The surface that the binder covered was a mostly helical face of an acyl carrier protein from Bacteroidota, where exposed hydrophobic side chains lay among acidic and other polar ones. The binder was a nanobody (VHH) of 125 residues. All structures and outcomes here were computed, and none was confirmed by experiment.

Target sequence: MSEAVFEKMATLLSSKKGINKELISIDSSFEELGLDSLDSIELIADLEEEFSVNIPNTELQGIKTIRQAVDGLSKAMQ

Starting nanobody: QVQLVESGGGSVQAGGSLRLSCAASGRTDDIYAMAWFRQAPGKERENVAVIIWSGDSTYYAESVKGRFTISRDNAKNTVYLQMNSLKPEDTAVYYCAAFGYDYDDDDDFTYKLYWGQGTQVTVSS

Structure prediction before any mutation:
Amino acid sequence: MSEAVFEKMATLLSSKKGINKELISIDSSFEELGLDSLDSIELIADLEEEFSVNIPNTELQGIKTIRQAVDGLSKAMQ
Amino acid sequence: QVQLVESGGGSVQAGGSLRLSCAASGRTDDIYAMAWFRQAPGKERENVAVIIWSGDSTYYAESVKGRFTISRDNAKNTVYLQMNSLKPEDTAVYYCAAFGYDYDDDDDFTYKLYWGQGTQVTVSS
Repeated sequence: MSEAVFEKMATLLSSKKGINKELISIDSSFEELGLDSLDSIELIADLEEEFSVNIPNTELQGIKTIRQAVDGLSKAMQ
Repeated sequence: QVQLVESGGGSVQAGGSLRLSCAASGRTDDIYAMAWFRQAPGKERENVAVIIWSGDSTYYAESVKGRFTISRDNAKNTVYLQMNSLKPEDTAVYYCAAFGYDYDDDDDFTYKLYWGQGTQVTVSS
């Protein structure tokens, strides 16, 4: 289930970028949270390492929201 | 550790072009992405372009889309920034960055940014 991925992502955003967890929802975009492209790539790389998975680079280009990132990571875990 | 050396900066008239290079050395096997940032006088450093080391996916700041191109040469561990149609607003110190694995961190699963020393780009009107 995607819940563990979302919780870890929210934790990393809070600890590494200082974003208040209460402001993070599954439908938040990275842009709305104040993150540039490198910030989102860094987050995804950390999660790939945490869960020992890799998202294909072609799918990474389409990830602009928390939901898309969670879905991409969850799919890679199957 | 990763060491980054930038080159190619300089002065150019508006509308001109420059090509920046950044050579990576050291522990380069686990680079995830490389990027260019810039910092204009009185402004915060901003990301300009990113390239994912695997698969060559690229990302650009809106202010440079269509004018700047990031690319790489895997054989030389070198990333490039081709800057066309330059504007005075592009005047800044440009920094190369590498996002790679932190071998010295006690934490599992950490990446860090490694930075070059920067190269000045000046665009005259």

Residues were numbered sequentially along each chain, without an antibody numbering scheme. Every substitution was made in the binder, and each mutant was compared with the parent sequence, meaning the best design up to that point. The first parent was the starting nanobody, which could not be placed on the target with confidence.

## Mutant 1: T110->K/Y111->A

The CDR3 pair T110->K/Y111->A came out behind in the prediction. It added a positive charge and removed an aromatic ring. Neither parent nor mutant had a reliable pose, so the decline could not be traced to a contact or to either substitution.

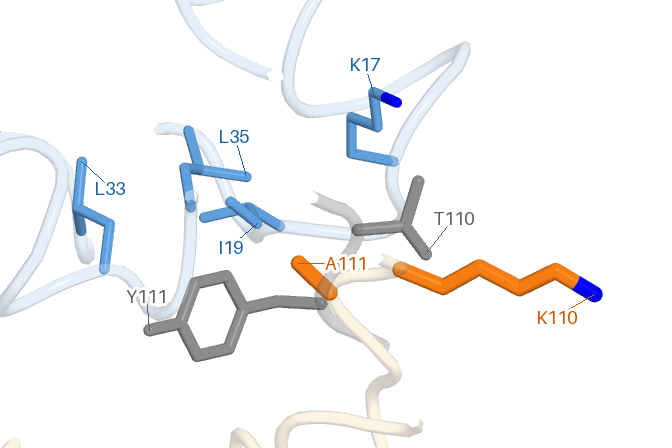
T110->K/Y111->A near target K17, I19, L33 and L35, with the old binder laid onto the new pose, old side chains in gray, new ones in orange and target residues in blue. Throughout, dashed lines are the polar contacts of just the one model drawn; the discussion ignores those that don't recur across predictions.

## Mutant 2: G55->D

G55->D, in CDR2, was predicted to be harmful. Aspartate restricts the backbone more than glycine and brings a negative charge toward an acidic target. Either might have mattered, but the binding mode remained too uncertain to tell.

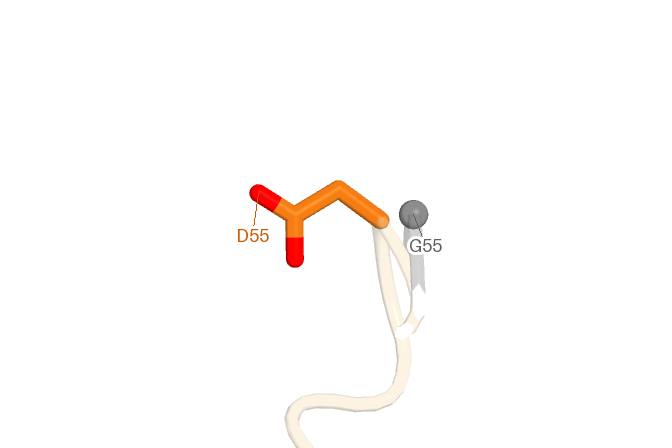
G55->D with the old binder laid onto the new pose and no target residue close enough to be drawn.

## Mutant 3: S57->R

With S57->R in CDR2, predicted binding was weaker. Arginine might seem a natural partner for an acidic protein, yet the added charge produced no dependable placement, and no contacts were available to explain the result.

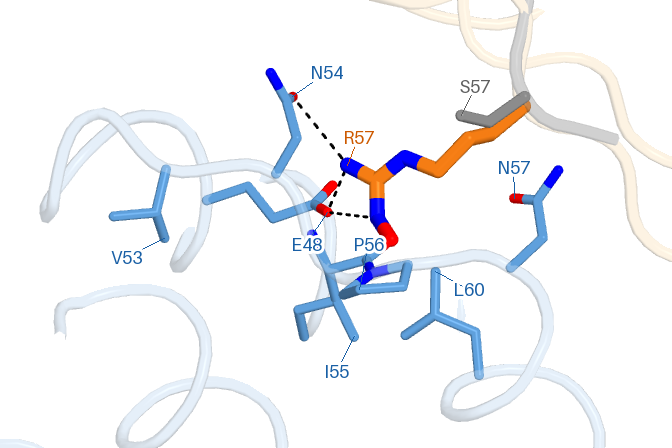
S57->R near target E48, N54, N57 and L60, with the old binder laid onto the new pose.

## Mutant 4: Y59->G/L113->I

Combining Y59->G in CDR2 with L113->I in CDR3 left the mutant behind in the prediction. One substitution removed a side chain and the other moved a branch point. The pose stayed unresolved, and their effects could not be separated.

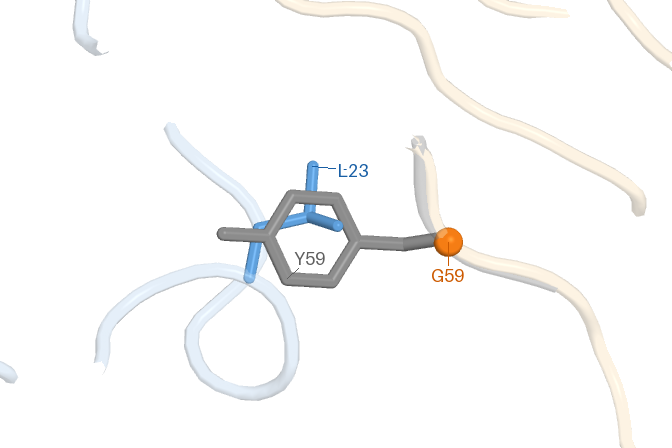
Y59->G near target L23, with the old binder laid onto the new pose.

## Mutant 5: Y32->F

The CDR1 substitution Y32->F was predicted to be harmful. It kept the ring and removed only the hydroxyl, which suggested that this polar group was useful, although neither model was certain enough to identify a partner for it.

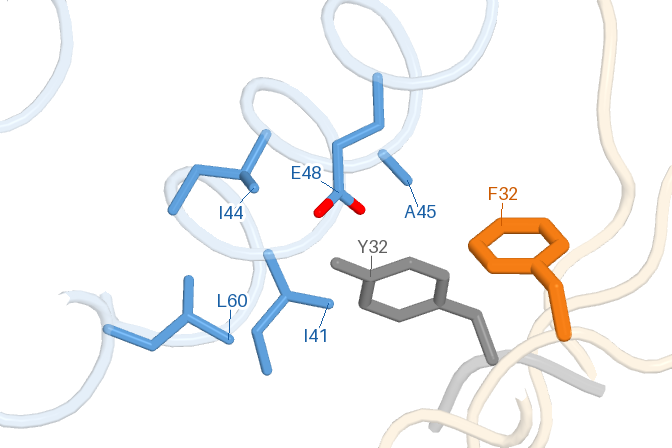
Y32->F beside target I41, I44, A45, E48 and L60.

## Mutant 6: I52->P

I52->P, in CDR2, gave weaker predicted binding. Proline removes a backbone hydrogen-bond donor and can distort the strand leading into a loop. That remained a guess, since the nanobody still had no settled position on the target.

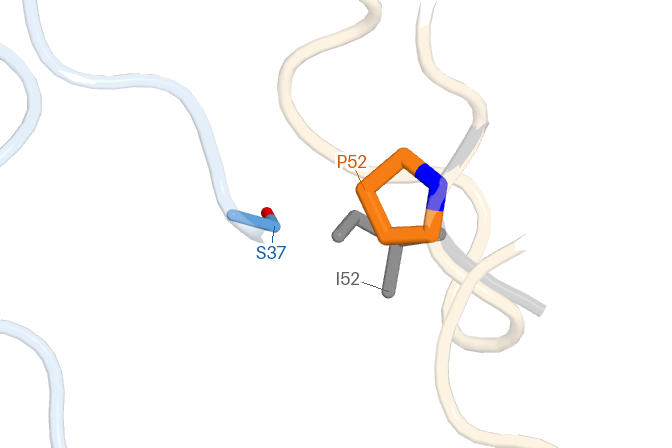
I52->P near target S37, with the old binder laid onto the new pose.

## Mutant 7: S57->W

The S57->W mutant came out behind in the prediction, again without a trustworthy pose. Tryptophan and the earlier arginine differ in chemistry but are both far larger than serine, so this CDR2 position may have had little room.

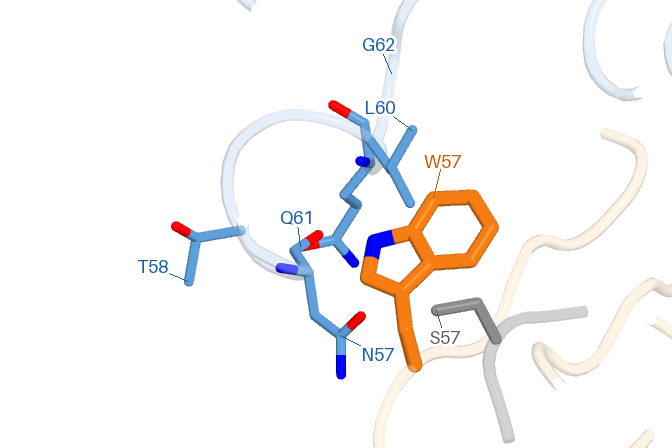
S57->W beside target N57, T58, L60, Q61 and G62.

## Mutant 8: G55->D/Y111->F

Predicted binding was weaker for G55->D/Y111->F, which altered CDR2 and CDR3, and no reliable interface emerged. G55->D had already been unfavorable alone, so the result said little about removing the hydroxyl from binder Y111.

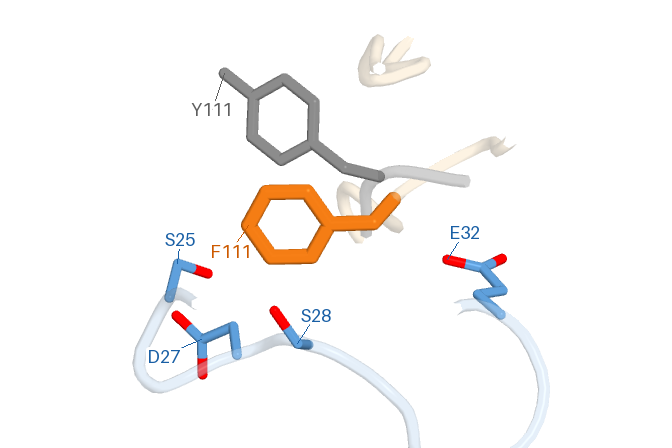
Y111->F near target S25, D27, S28 and E32, with the old binder laid onto the new pose.

## Mutant 9: S54->A/Y59->E

Together, the CDR2 substitutions S54->A/Y59->E were predicted to be harmful. They removed a serine hydroxyl and exchanged a ring for a carboxylate. Repulsion from the acidic target was conceivable, but the placement was unreliable and neither change was tested alone.

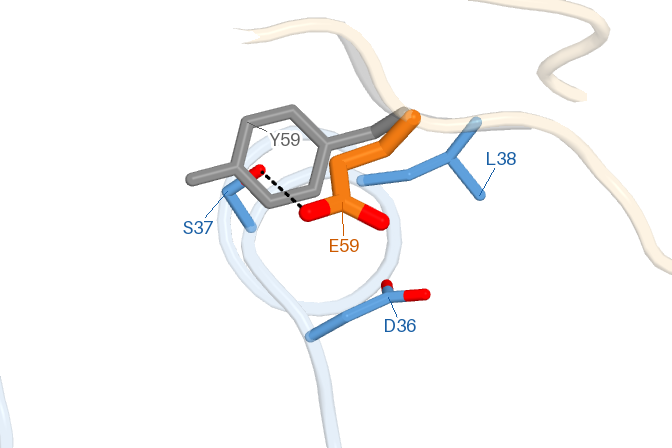
Y59->E near target D36, S37 and L38, with the old binder laid onto the new pose.

## Mutant 10: L113->I

On its own, L113->I came out behind in the prediction. The two residues match in size and greasiness, so side-chain shape or backbone preference may have mattered at this CDR3 position. The pose was too doubtful to show how.

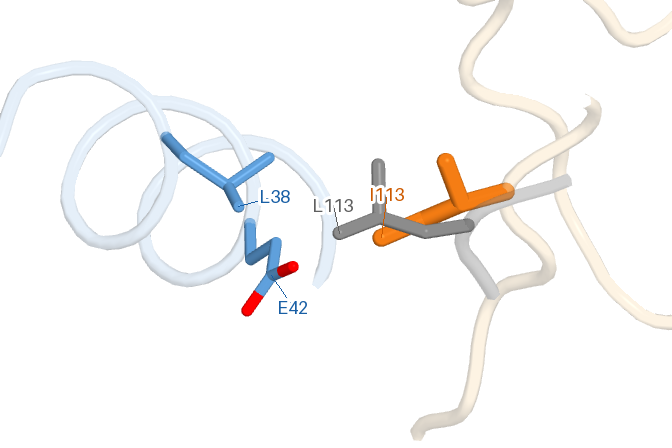
L113->I beside target L38 and E42.

## Mutant 11: Y59->L

With Y59->L in CDR2, predicted binding was stronger. The nanobody now adopted a confident pose, in which L59 rested against target S37, I41 and Q61. A compact aliphatic side chain plausibly fitted this partly hydrophobic patch better than a long tyrosine, while supplying packing that glycine or glutamate would not. This mutant became the parent sequence.

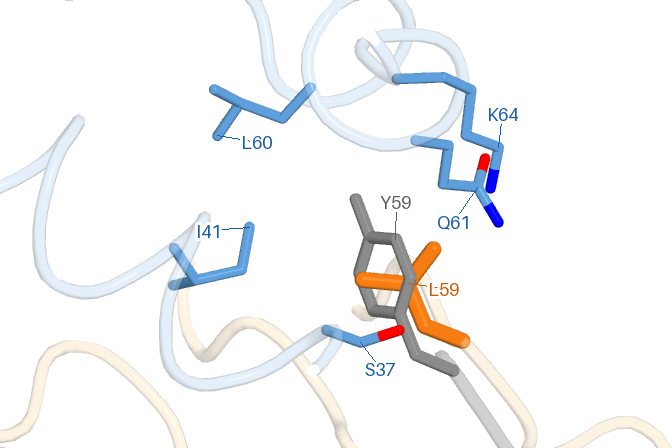
Y59->L beside target S37, I41, L60, Q61 and K64.

## Mutant 12: S54->R/S57->H

The CDR2 pair S54->R/S57->H was predicted to be harmful. In the parent, the backbone of binder S54 donated or accepted a hydrogen bond with target N57. Binder S57 hydrogen-bonded to both the backbone and side chain of that asparagine and lay against target Q61.

The mutant no longer had a well-defined pose. Larger residues may have crowded this close polar contact, consistent with the earlier results at binder position 57, though neither substitution could be blamed individually.

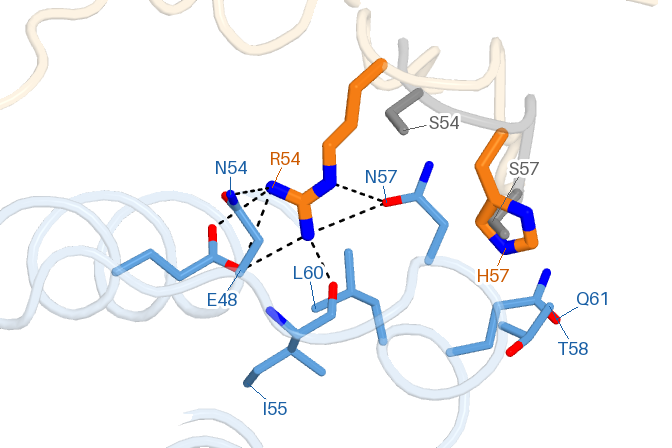
S54->R/S57->H near target E48, N54, N57, T58 and Q61.

## Mutant 13: L113->Y

L113->Y fell behind the parent sequence in the prediction. This CDR3 leucine had been in contact with target L38, and with tyrosine in its place the pose became uncertain. Since isoleucine had also been unfavorable in the starting background, the site seemed to prefer the particular shape of leucine over hydrophobic bulk in general.

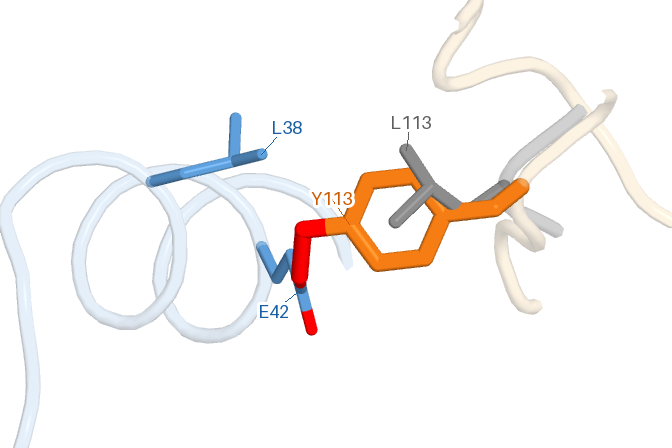
L113->Y beside target L38 and E42.

## Mutant 14: F99->L

F99->L, in CDR3, came out far ahead in the prediction. The phenylalanine had touched target E42 and A45, whereas the leucine sat against I41 and E42.

Contacts shifted elsewhere too. Binder framework residue F37 reached target D36, and binder F109 left target E49 and gained L12 and S15. Binder L59 lost target S37 and I41 but kept Q61. The smaller side chain at position 99 probably let the nanobody settle differently against the helices, so the gain may have come from the whole interface. F99->L was carried forward alongside Y59->L.

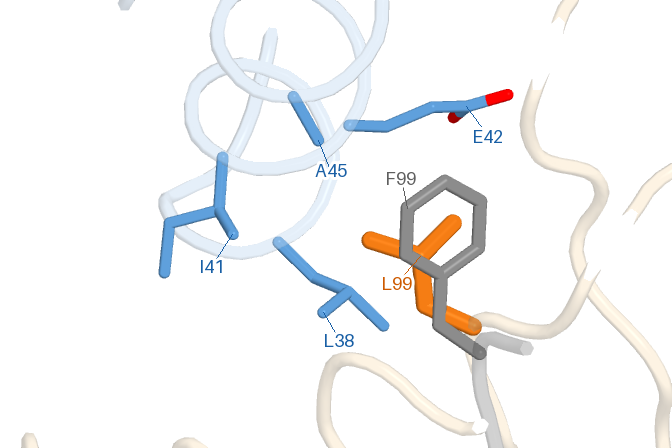
F99->L beside target L38, I41, E42 and A45.

## Mutant 15: L59->H

Predicted binding weakened with L59->H. Histidine touched target Q61 just as leucine had, but binder Y32 in CDR1 lost its contact with target L60. The local contacts therefore did not explain the decline. A flat, polar ring may have seated CDR2 less well than an aliphatic group, in keeping with the earlier advantage of leucine over tyrosine.

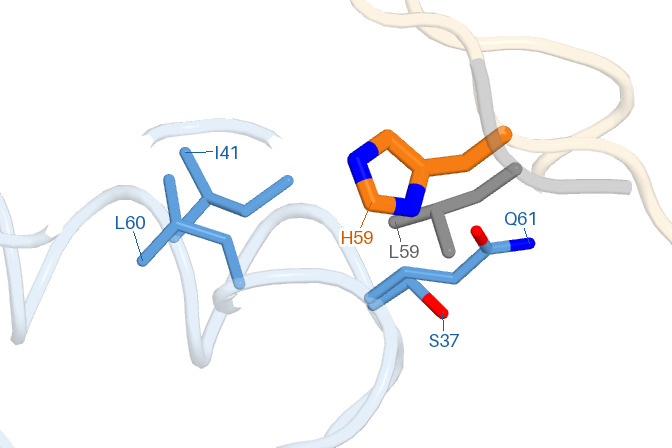
L59->H beside target S37, I41, L60 and Q61.

## Mutant 16: L59->I/F109->Y

The double substitution L59->I/F109->Y was predicted to be helpful. In CDR2, I59 kept the contact with target Q61 and added S37. In CDR3, Y109 preserved the packing of phenylalanine against target L12, S15 and K16, and formed new hydrogen bonds to the backbone and side chain of S15.

Tyrosine appeared to suit a patch offering both nonpolar surface and polar partners, while isoleucine kept position 59 aliphatic. Both gained contacts, and neither could be credited alone. The pair entered the parent sequence.

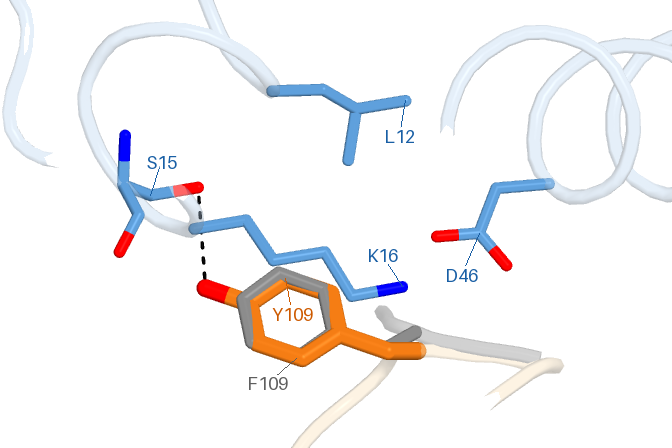
F109->Y beside target L12, S15, K16 and D46.

## Mutant 17: S54->Y/Y111->H

For S54->Y/Y111->H, predicted binding was weaker. In CDR2, the side-chain hydrogen bond from S54 to target N57 gave way to one from the backbone of Y54. In CDR3, H111 retained the backbone hydrogen bonds to target K16 and D46 and the packing on A45, and added a side-chain hydrogen bond to D46.

Elsewhere, binder L99 gained target L38 while binder A35 lost it. Binder Y109 lost both its contact with target L12 and its bond to the S15 backbone. These losses may have outweighed the new interactions, but which substitution caused them was unclear. The parent sequence was kept.

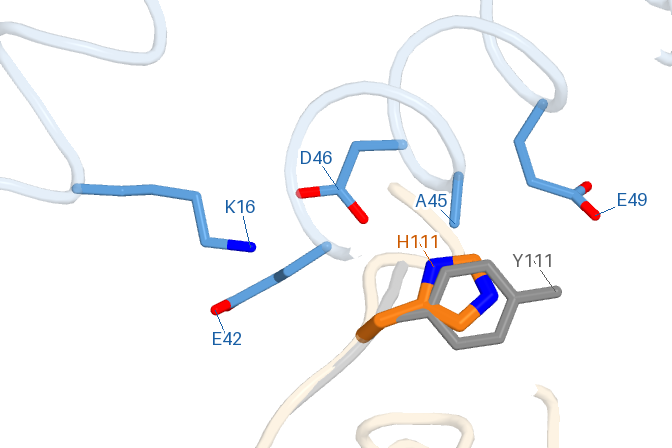
Y111->H beside target K16, E42, A45, D46 and E49.

## The resulting complex

The best design overall was mutant 16, carrying Y59->I/F99->L/F109->Y relative to the start. It came out far ahead of the starting nanobody in the prediction and had a confidently modelled interface.

Final sequence: QVQLVESGGGSVQAGGSLRLSCAASGRTDDIYAMAWFRQAPGKERENVAVIIWSGDSTIYAESVKGRFTISRDNAKNTVYLQMNSLKPEDTAVYYCAALGYDYDDDDDYTYKLYWGQGTQVTVSS

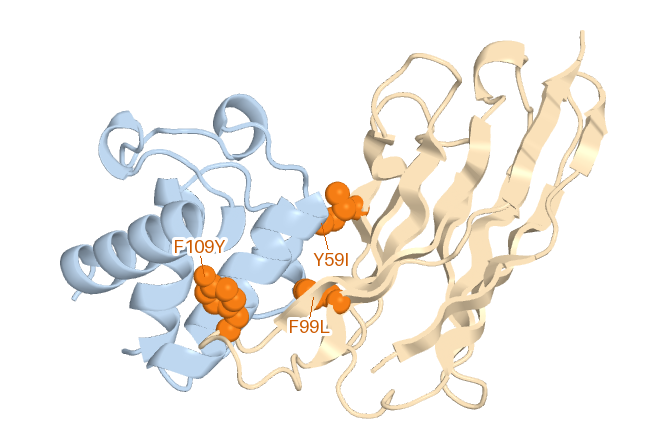
The whole final complex, with the target in pale blue, the binder in pale orange and the side chains that differ from the start as orange spheres.

## What the predictions favored

At the center, the predictions favored modest hydrophobic side chains over target L38, I41 and L60. Binder A35, F37, V50 and L113 surrounded target L38, binder I52 met target I41 and L60, and binder L99 lay against target I41 and E42. Leucine in place of phenylalanine at binder position 99 gave the one large gain. Position 59 did best with leucine or isoleucine, facing target S37 and Q61.

Around that center, the modelled interface used rings that could both pack and hydrogen-bond. Binder Y109 did so at target S15. Binder Y32 covered target I41, A45 and L60 and bonded to E48, which may explain the earlier cost of removing its hydroxyl. Small serines at binder positions 54 and 57 fitted beside target N57. The backbones of binder T58, T110 and Y111 added hydrogen bonds to target Q61, D46 and K16, and framework residues F37 and N47 touched target D36.

The predictions argued against bulk at binder position 57, tyrosine or histidine at 59, phenylalanine at 99, and isoleucine or tyrosine at 113. Proline at 52 and aspartate at 55 were also unfavorable, though tested only without a reliable pose. No mutant that added a positive charge came out ahead, despite the acidic target, so the predictions favored close-fitting hydrophobic residues with neutral hydrogen-bonding groups at the rim.